The target is the protein component of bacterial ribonuclease P: MLLVSTIKSSREIDAVFRSAQRSAQPSVIVLASRTPDGRGPEGRVAFVAGKKTGNAVRRNRSKRVLREAVRRTGGPWGGYDIVVIARANTHSATPEGLDHELRRALARLGVAGEPA

The starting binder is an antibody Fv: VH: EVKLVESGGGLVKPGGSLKLSCAASGFTYSKYLMSWVRQTPEKRLEWVATINQSGELNYSLDSVKGRFTFFRDNARNTLYLQMSSLRSEDTAMYFCSRIDRLANTIYWGQGTLVTVSS VL: DVLMTQTPLSLPVGLGDQASISCRSSQSLDYDPVPSSLEWYLQKPGQSPKLLIYKTSNRASGVPDRFSGSGSGTDFTLKISRVEAEDLGVYYCFQGWEDPDTFGGGTKLEIK

The site spans the target's strand around Gln21 to Ala24, neighbouring strands bearing Ile29, Leu31 and Arg34, and a helix carrying Arg104 and Arg108. It offers hydrophobic patches, accessible backbone and abundant positive charge. Binder residues are labelled VH or VL and numbered sequentially along each chain; unlabelled residues belong to the target. All structures and outcomes come from computational prediction and may differ from real binding.

Binding affinity following VH Arg101Gly + VH Asn104Leu + VL Pro33Glu is predicted to be far lower, and the variant has no reliable pose. In the starting design, VH Arg101 packs on Gln21 and Arg108 and hydrogen-bonds to the latter's backbone, despite their like charges. VH Asn104 hydrogen-bonds to Gln21, and VL Pro33 rests on Phe17. Glycine and leucine cannot supply side-chain hydrogen bonds, and glutamate is a poor partner for an aromatic face, so any of these changes could contribute.

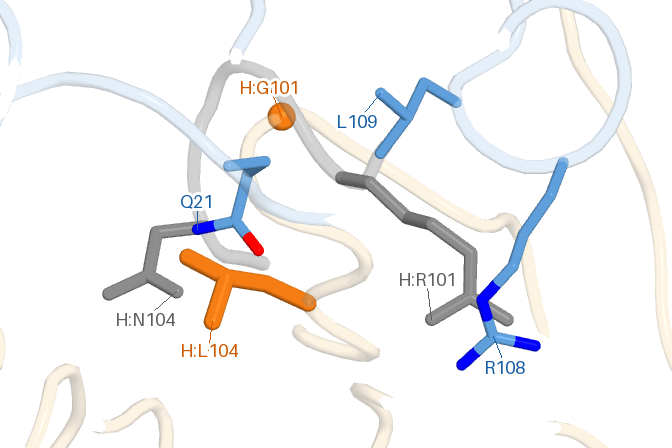
VH Arg101Gly + VH Asn104Leu overlaid on the starting pose near Gln21 and Arg108, with old side chains gray, new ones orange and target residues blue. Throughout, dashed lines are the polar contacts of just the one model drawn; the text counts only contacts that most of the models share.

Variant VL Tyr31Ala is predicted to be affinity-preserving. The CDR-L1 tyrosine lies against Ala24, Ile29 and Arg87, whereas alanine only grazes Ile29. The ring's packing therefore seems dispensable, although the starting design remains the running best.

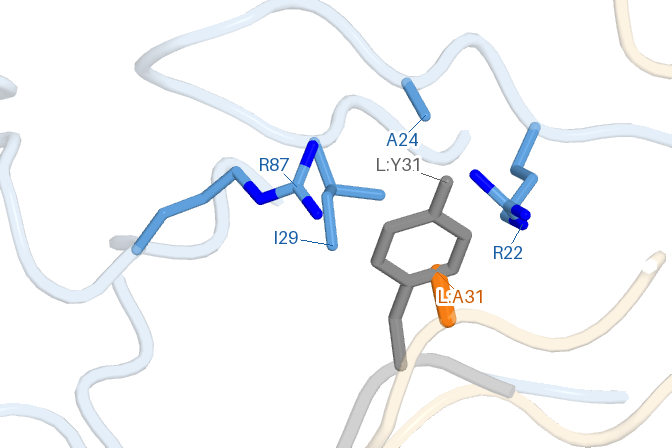
VL Tyr31Ala beside Ala24, Ile29 and Arg87.

Grafting VH Leu33Tyr + VL Ser36Arg onto the running best is expected to loosen its grip greatly. VH Leu33 originally sits against Gly110, and VL Ser36 lies at the edge of Arg22. No dependable pose emerges for the variant, but tyrosine may crowd the target's backbone, and the new arginine may repel Arg22.

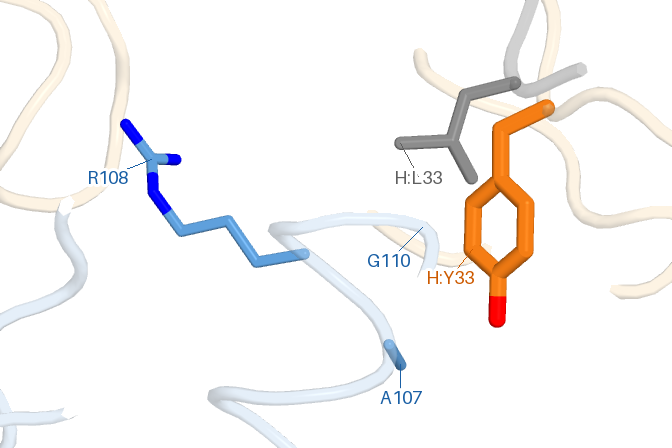
VH Leu33Tyr overlaid on the starting pose near Ala107, Arg108 and Gly110.

With VL Pro35Tyr + VL Glu98Phe, the binder appears in the model to bind far less tightly, and its placement is uncertain. VL Pro35 hydrogen-bonds to Arg22 through its backbone, while VL Glu98 only brushes Ala24 and Arg108. Replacing the proline may release a loop shape that presents this bond, and the phenylalanine adds bulk and removes a negative charge near an arginine.

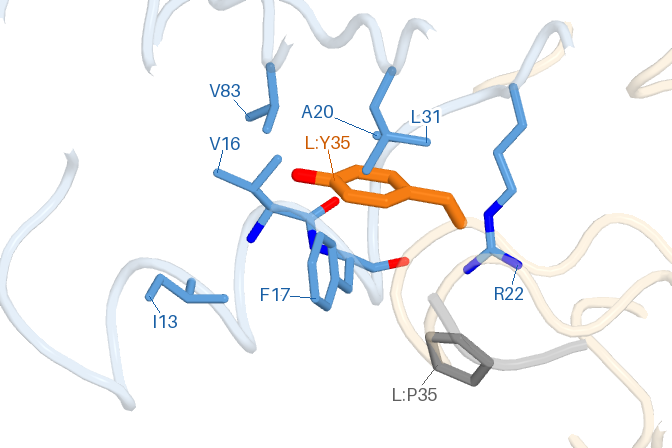
VL Pro35Tyr overlaid on the starting pose near Phe17, Arg22 and Leu31.

In this binder, VL Val34Thr + VL Ser36Val + VL Asp101Thr sharply reduces predicted binding, leaving no trustworthy pose. VL Val34 packs on Arg22 and Leu31, so threonine brings a hydroxyl into a largely nonpolar contact. Threonine also cannot reproduce the salt bridge from VL Asp101 to Arg108. Both costs are plausible, but neither can be separated from the change at the lightly engaged VL Ser36.

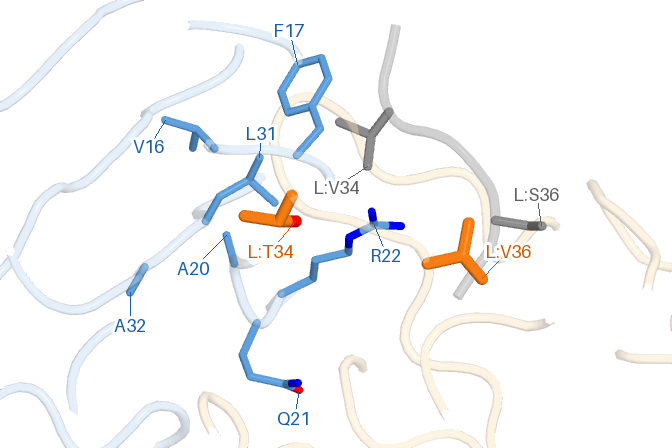
VL Val34Thr + VL Ser36Val overlaid on the starting pose near Phe17, Arg22 and Leu31.

Affinity following VH Leu102Phe + VL Pro35Thr is computed to be lower. The CDR-H3 leucine fits against Ala32, Arg34 and Tyr80; phenylalanine keeps the latter two and exchanges Ala32 for Gln21 and Ser33. VL Thr35 makes no lasting contact, so the backbone bond to Arg22 disappears. That loss may outweigh the new packing, which includes VL Trp97 reaching Leu31.

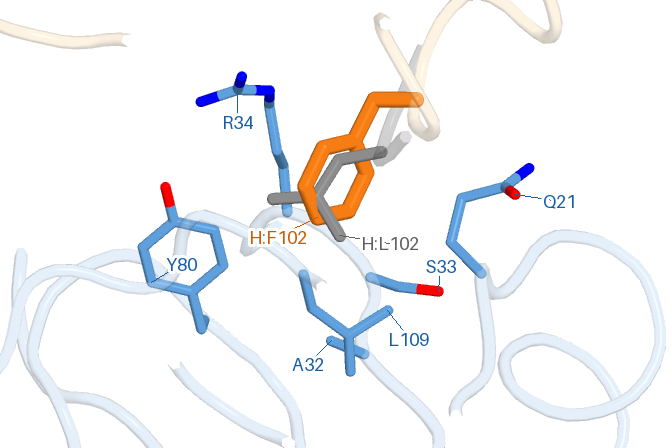
VH Leu102Phe among Gln21, Ser33, Arg34 and Tyr80.

Variant VH Leu33Tyr + VL Pro35Ala is modelled as strongly affinity-lowering and cannot be placed with confidence. It again alters both the leucine against Gly110 and the proline bonded to Arg22. Large, polar and small replacements for VL Pro35 have now all accompanied losses, suggesting that its rigidity matters, though none is tested alone.

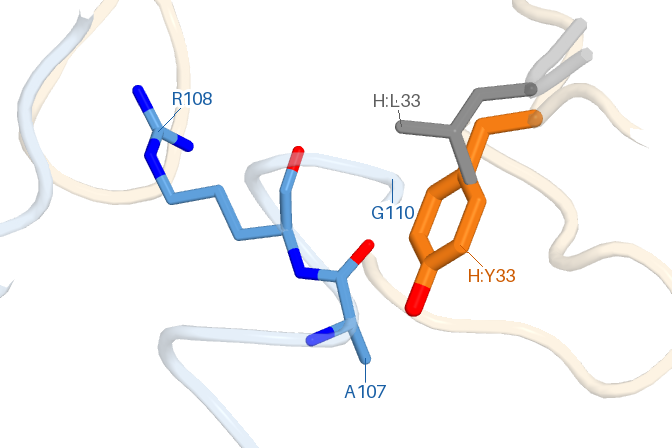
VH Leu33Tyr on the starting pose, beside Ala107, Arg108 and Gly110.

Grafting VL Trp97Phe + VL Glu98His + VL Asp99Glu onto the running best improves its predicted grip. In CDR-L3, VL Phe97 retains the tryptophan's packing on Arg22 and Ala24 and its backbone bond to Ala24, while also reaching Ser23 and Ile29. VL Glu99 keeps the salt bridges to Arg104 and Arg108 and now packs on Arg104 as well. VL His98 stays peripheral. Elsewhere, VH Leu33 meets Ala107, VH Ser54 hydrogen-bonds to Glu114, and the VH Asn58 backbone bonds to Arg104. A smaller ring and a longer acid may seat the loop better, but the credit is shared, and all three substitutions are carried forward.

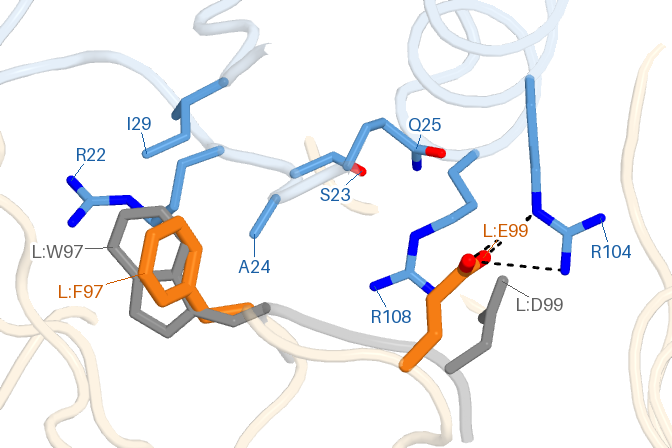
VL Trp97Phe + VL Asp99Glu with Arg22, Ala24, Ile29, Arg104 and Arg108.

With VH Leu102Tyr + VL Ser36Glu, the binder is expected to bind much less tightly. Tyrosine extends the leucine's packing to residues including Gln21 and Ser33 and hydrogen-bonds to the Leu109 backbone. VL Glu36, like serine, scarcely reaches Arg22. Other contacts shift: VL Lys55 gains Arg18 but loses its bond to Ser19, VL His98 bonds to Arg108, and the VH Arg101 packing on Arg108 and VH Ser54 bond to Glu114 vanish. These exchanges do not readily explain so large a decline.

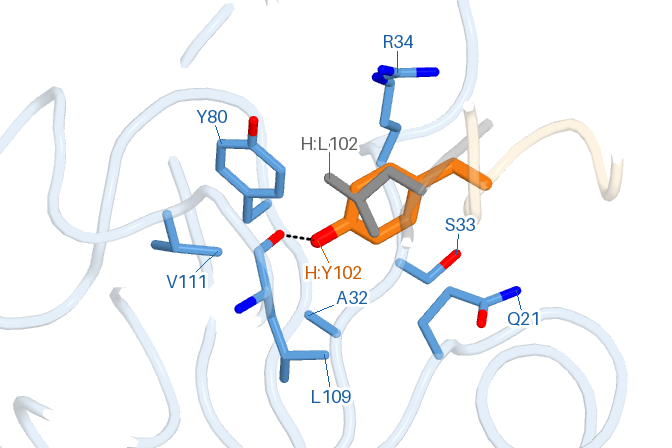
VH Leu102Tyr near Gln21, Ala32, Arg34, Tyr80 and Leu109.

In this binder, VH Asn58Leu boosts predicted binding. The backbone bond to Arg104 survives, while the CDR-H2 side chain moves its packing from Arg104 to Ala107, whose methyl group plausibly suits leucine better than an amide. VH Asp100 also gains a salt bridge to Arg34. The variant becomes the running best despite losing the contacts of VH Leu33 with Ala107, VH Ser54 with Glu114 and VH Arg101 with Gln21.

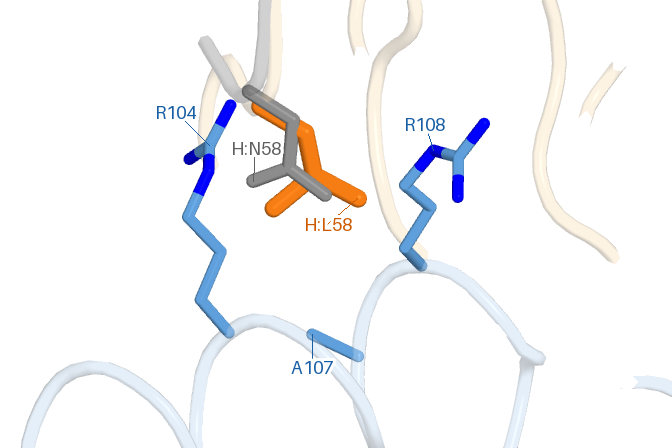
VH Asn58Leu near Arg104 and Ala107, with the earlier binder overlaid on the new pose.

Predicted affinity following VL Asp32Gly is essentially unchanged. Aspartate and glycine alike make only glancing contact with Lys52, so this opposite charge seems to contribute little. The substitution is not retained.

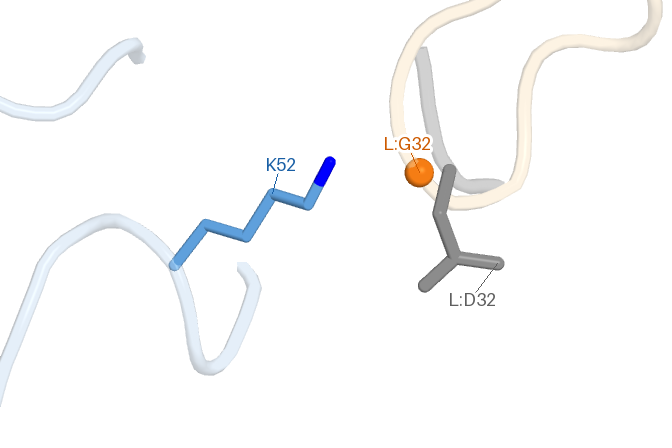
VL Asp32Gly beside Lys52.

Variant VH Ser54Lys is computed to be affinity-preserving. The serine no longer has a steady target contact, and lysine forms none, even with Glu114 nearby. VH Leu33 regains Gly110 without evident benefit, and the running best stands.

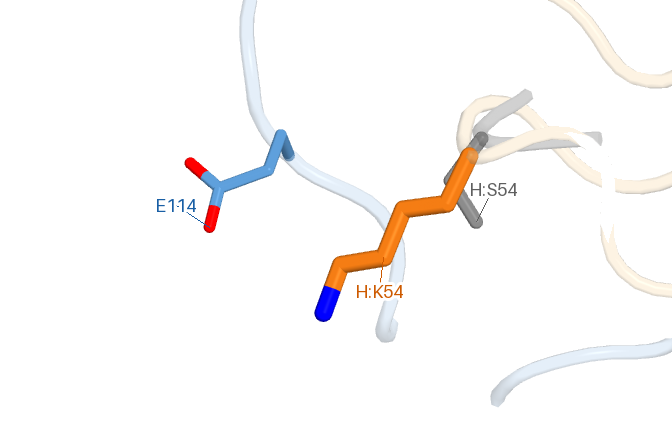
VH Ser54Lys and Glu114.

Grafting VH Leu102Tyr + VL Ser37Asn + VL Phe97Glu onto the running best loosens its modelled grip. The tyrosine again reaches Gln21, Ser33 and the Leu109 backbone, but leaves Tyr80. VL Asn37 largely gives up the serine's packing on Arg22. VL Glu97 keeps the backbone bond to Ala24 and forms a salt bridge with Arg22, yet forfeits the ring's packing on Ser23, Ala24 and Ile29. Among other shifts, the bridge from VH Asp100 to Arg34 breaks. The new charge pair apparently cannot repay the combined losses.

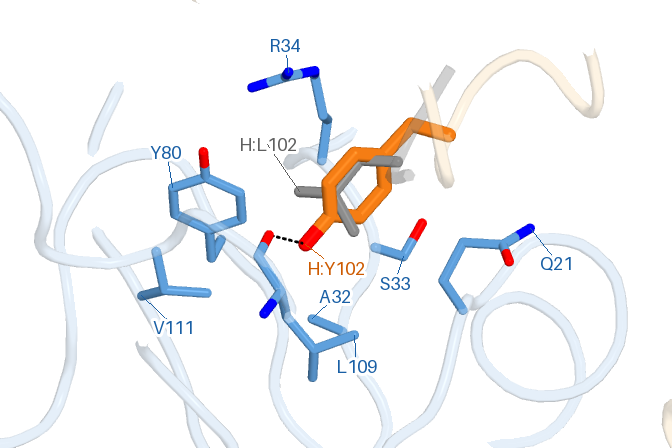
VH Leu102Tyr with Gln21, Ser33, Arg34, Tyr80 and Leu109.

With VL Tyr31Phe, the binder is predicted to bind about as tightly as before. Phenylalanine preserves the packing on Ile29, Ile85 and Arg87, losing only Lys52. As with alanine earlier, the position seems tolerant, and tyrosine stays.

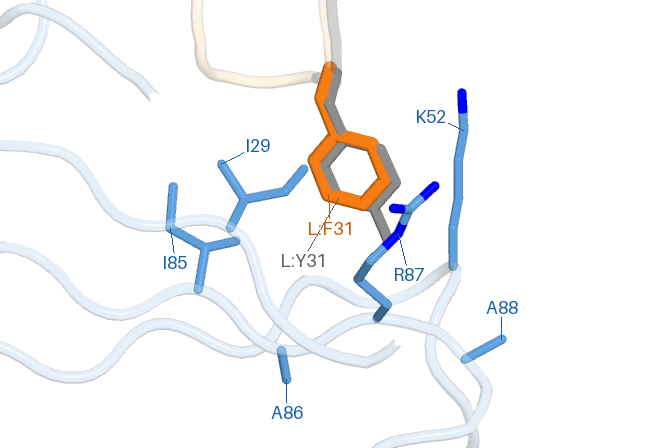
VL Tyr31Phe among Ile29, Lys52, Ile85 and Arg87.

In this binder, VH Asn104Tyr + VL Gly96Ser boosts computed binding. Where asparagine hydrogen-bonds to Gln21, tyrosine packs on it and bonds to the Ala20 backbone. VL Ser96 keeps the glycine's backbone bond to Arg108. The VH Arg101 backbone now bonds to Gln21, VH Leu102 reaches Ser33 and VH Leu33 meets Gly110, while VL Lys55 loses its bond to Ser19. The tyrosine's combined packing and bonding is an attractive explanation, but serine may also steady CDR-L3. Both are kept.

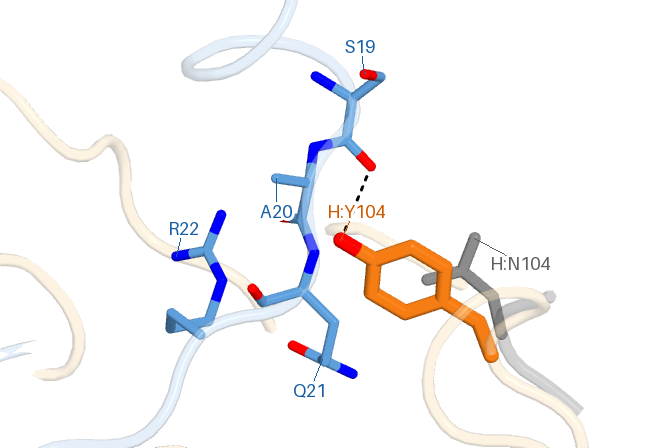
VH Asn104Tyr beside Ser19, Ala20, Gln21 and Arg22.

The best design overall carries VH Asn58Leu + VH Asn104Tyr + VL Gly96Ser + VL Trp97Phe + VL Glu98His + VL Asp99Glu. It has a confidently modelled interface and is predicted to bind far better than the starting design.

Its sequence is: VH: EVKLVESGGGLVKPGGSLKLSCAASGFTYSKYLMSWVRQTPEKRLEWVATINQSGELLYSLDSVKGRFTFFRDNARNTLYLQMSSLRSEDTAMYFCSRIDRLAYTIYWGQGTLVTVSS VL: DVLMTQTPLSLPVGLGDQASISCRSSQSLDYDPVPSSLEWYLQKPGQSPKLLIYKTSNRASGVPDRFSGSGSGTDFTLKISRVEAEDLGVYYCFQSFHEPDTFGGGTKLEIK

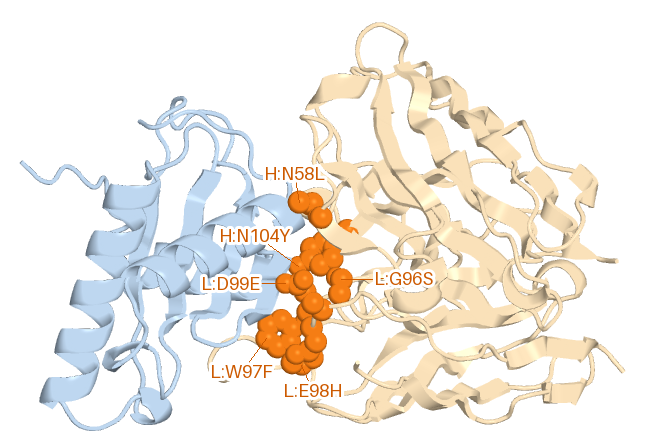
The final complex, with the target pale blue, the binder pale orange and side chains that differ from the start as orange spheres.

Against this target, the predictions favor acids that actually reach its arginines: VL Glu99 for Arg104 and Arg108, VL Asp101 for Arg108, and VH Asp100 for Arg34. They favor rings along the exposed strand, with VL Phe97 across Arg22 to Ala24 and VH Tyr104 on Gln21, and leucine at VH 58 against Ala107. VH Arg101 supplies hydrogen bonds to both strand and helix, while VL Pro33, VL Val34 and VL Pro35 provide a compact nonpolar cover for Phe17. VL 31, VL 32 and VH 54 tolerate the changes tried. The predictions disfavor aromatic replacements for VH Leu33 or VH Leu102, replacement of VL Pro35 or VL Ser36, and trading the ring at VL 97 for a charge, although each of these cautions rests on substitutions made in combination.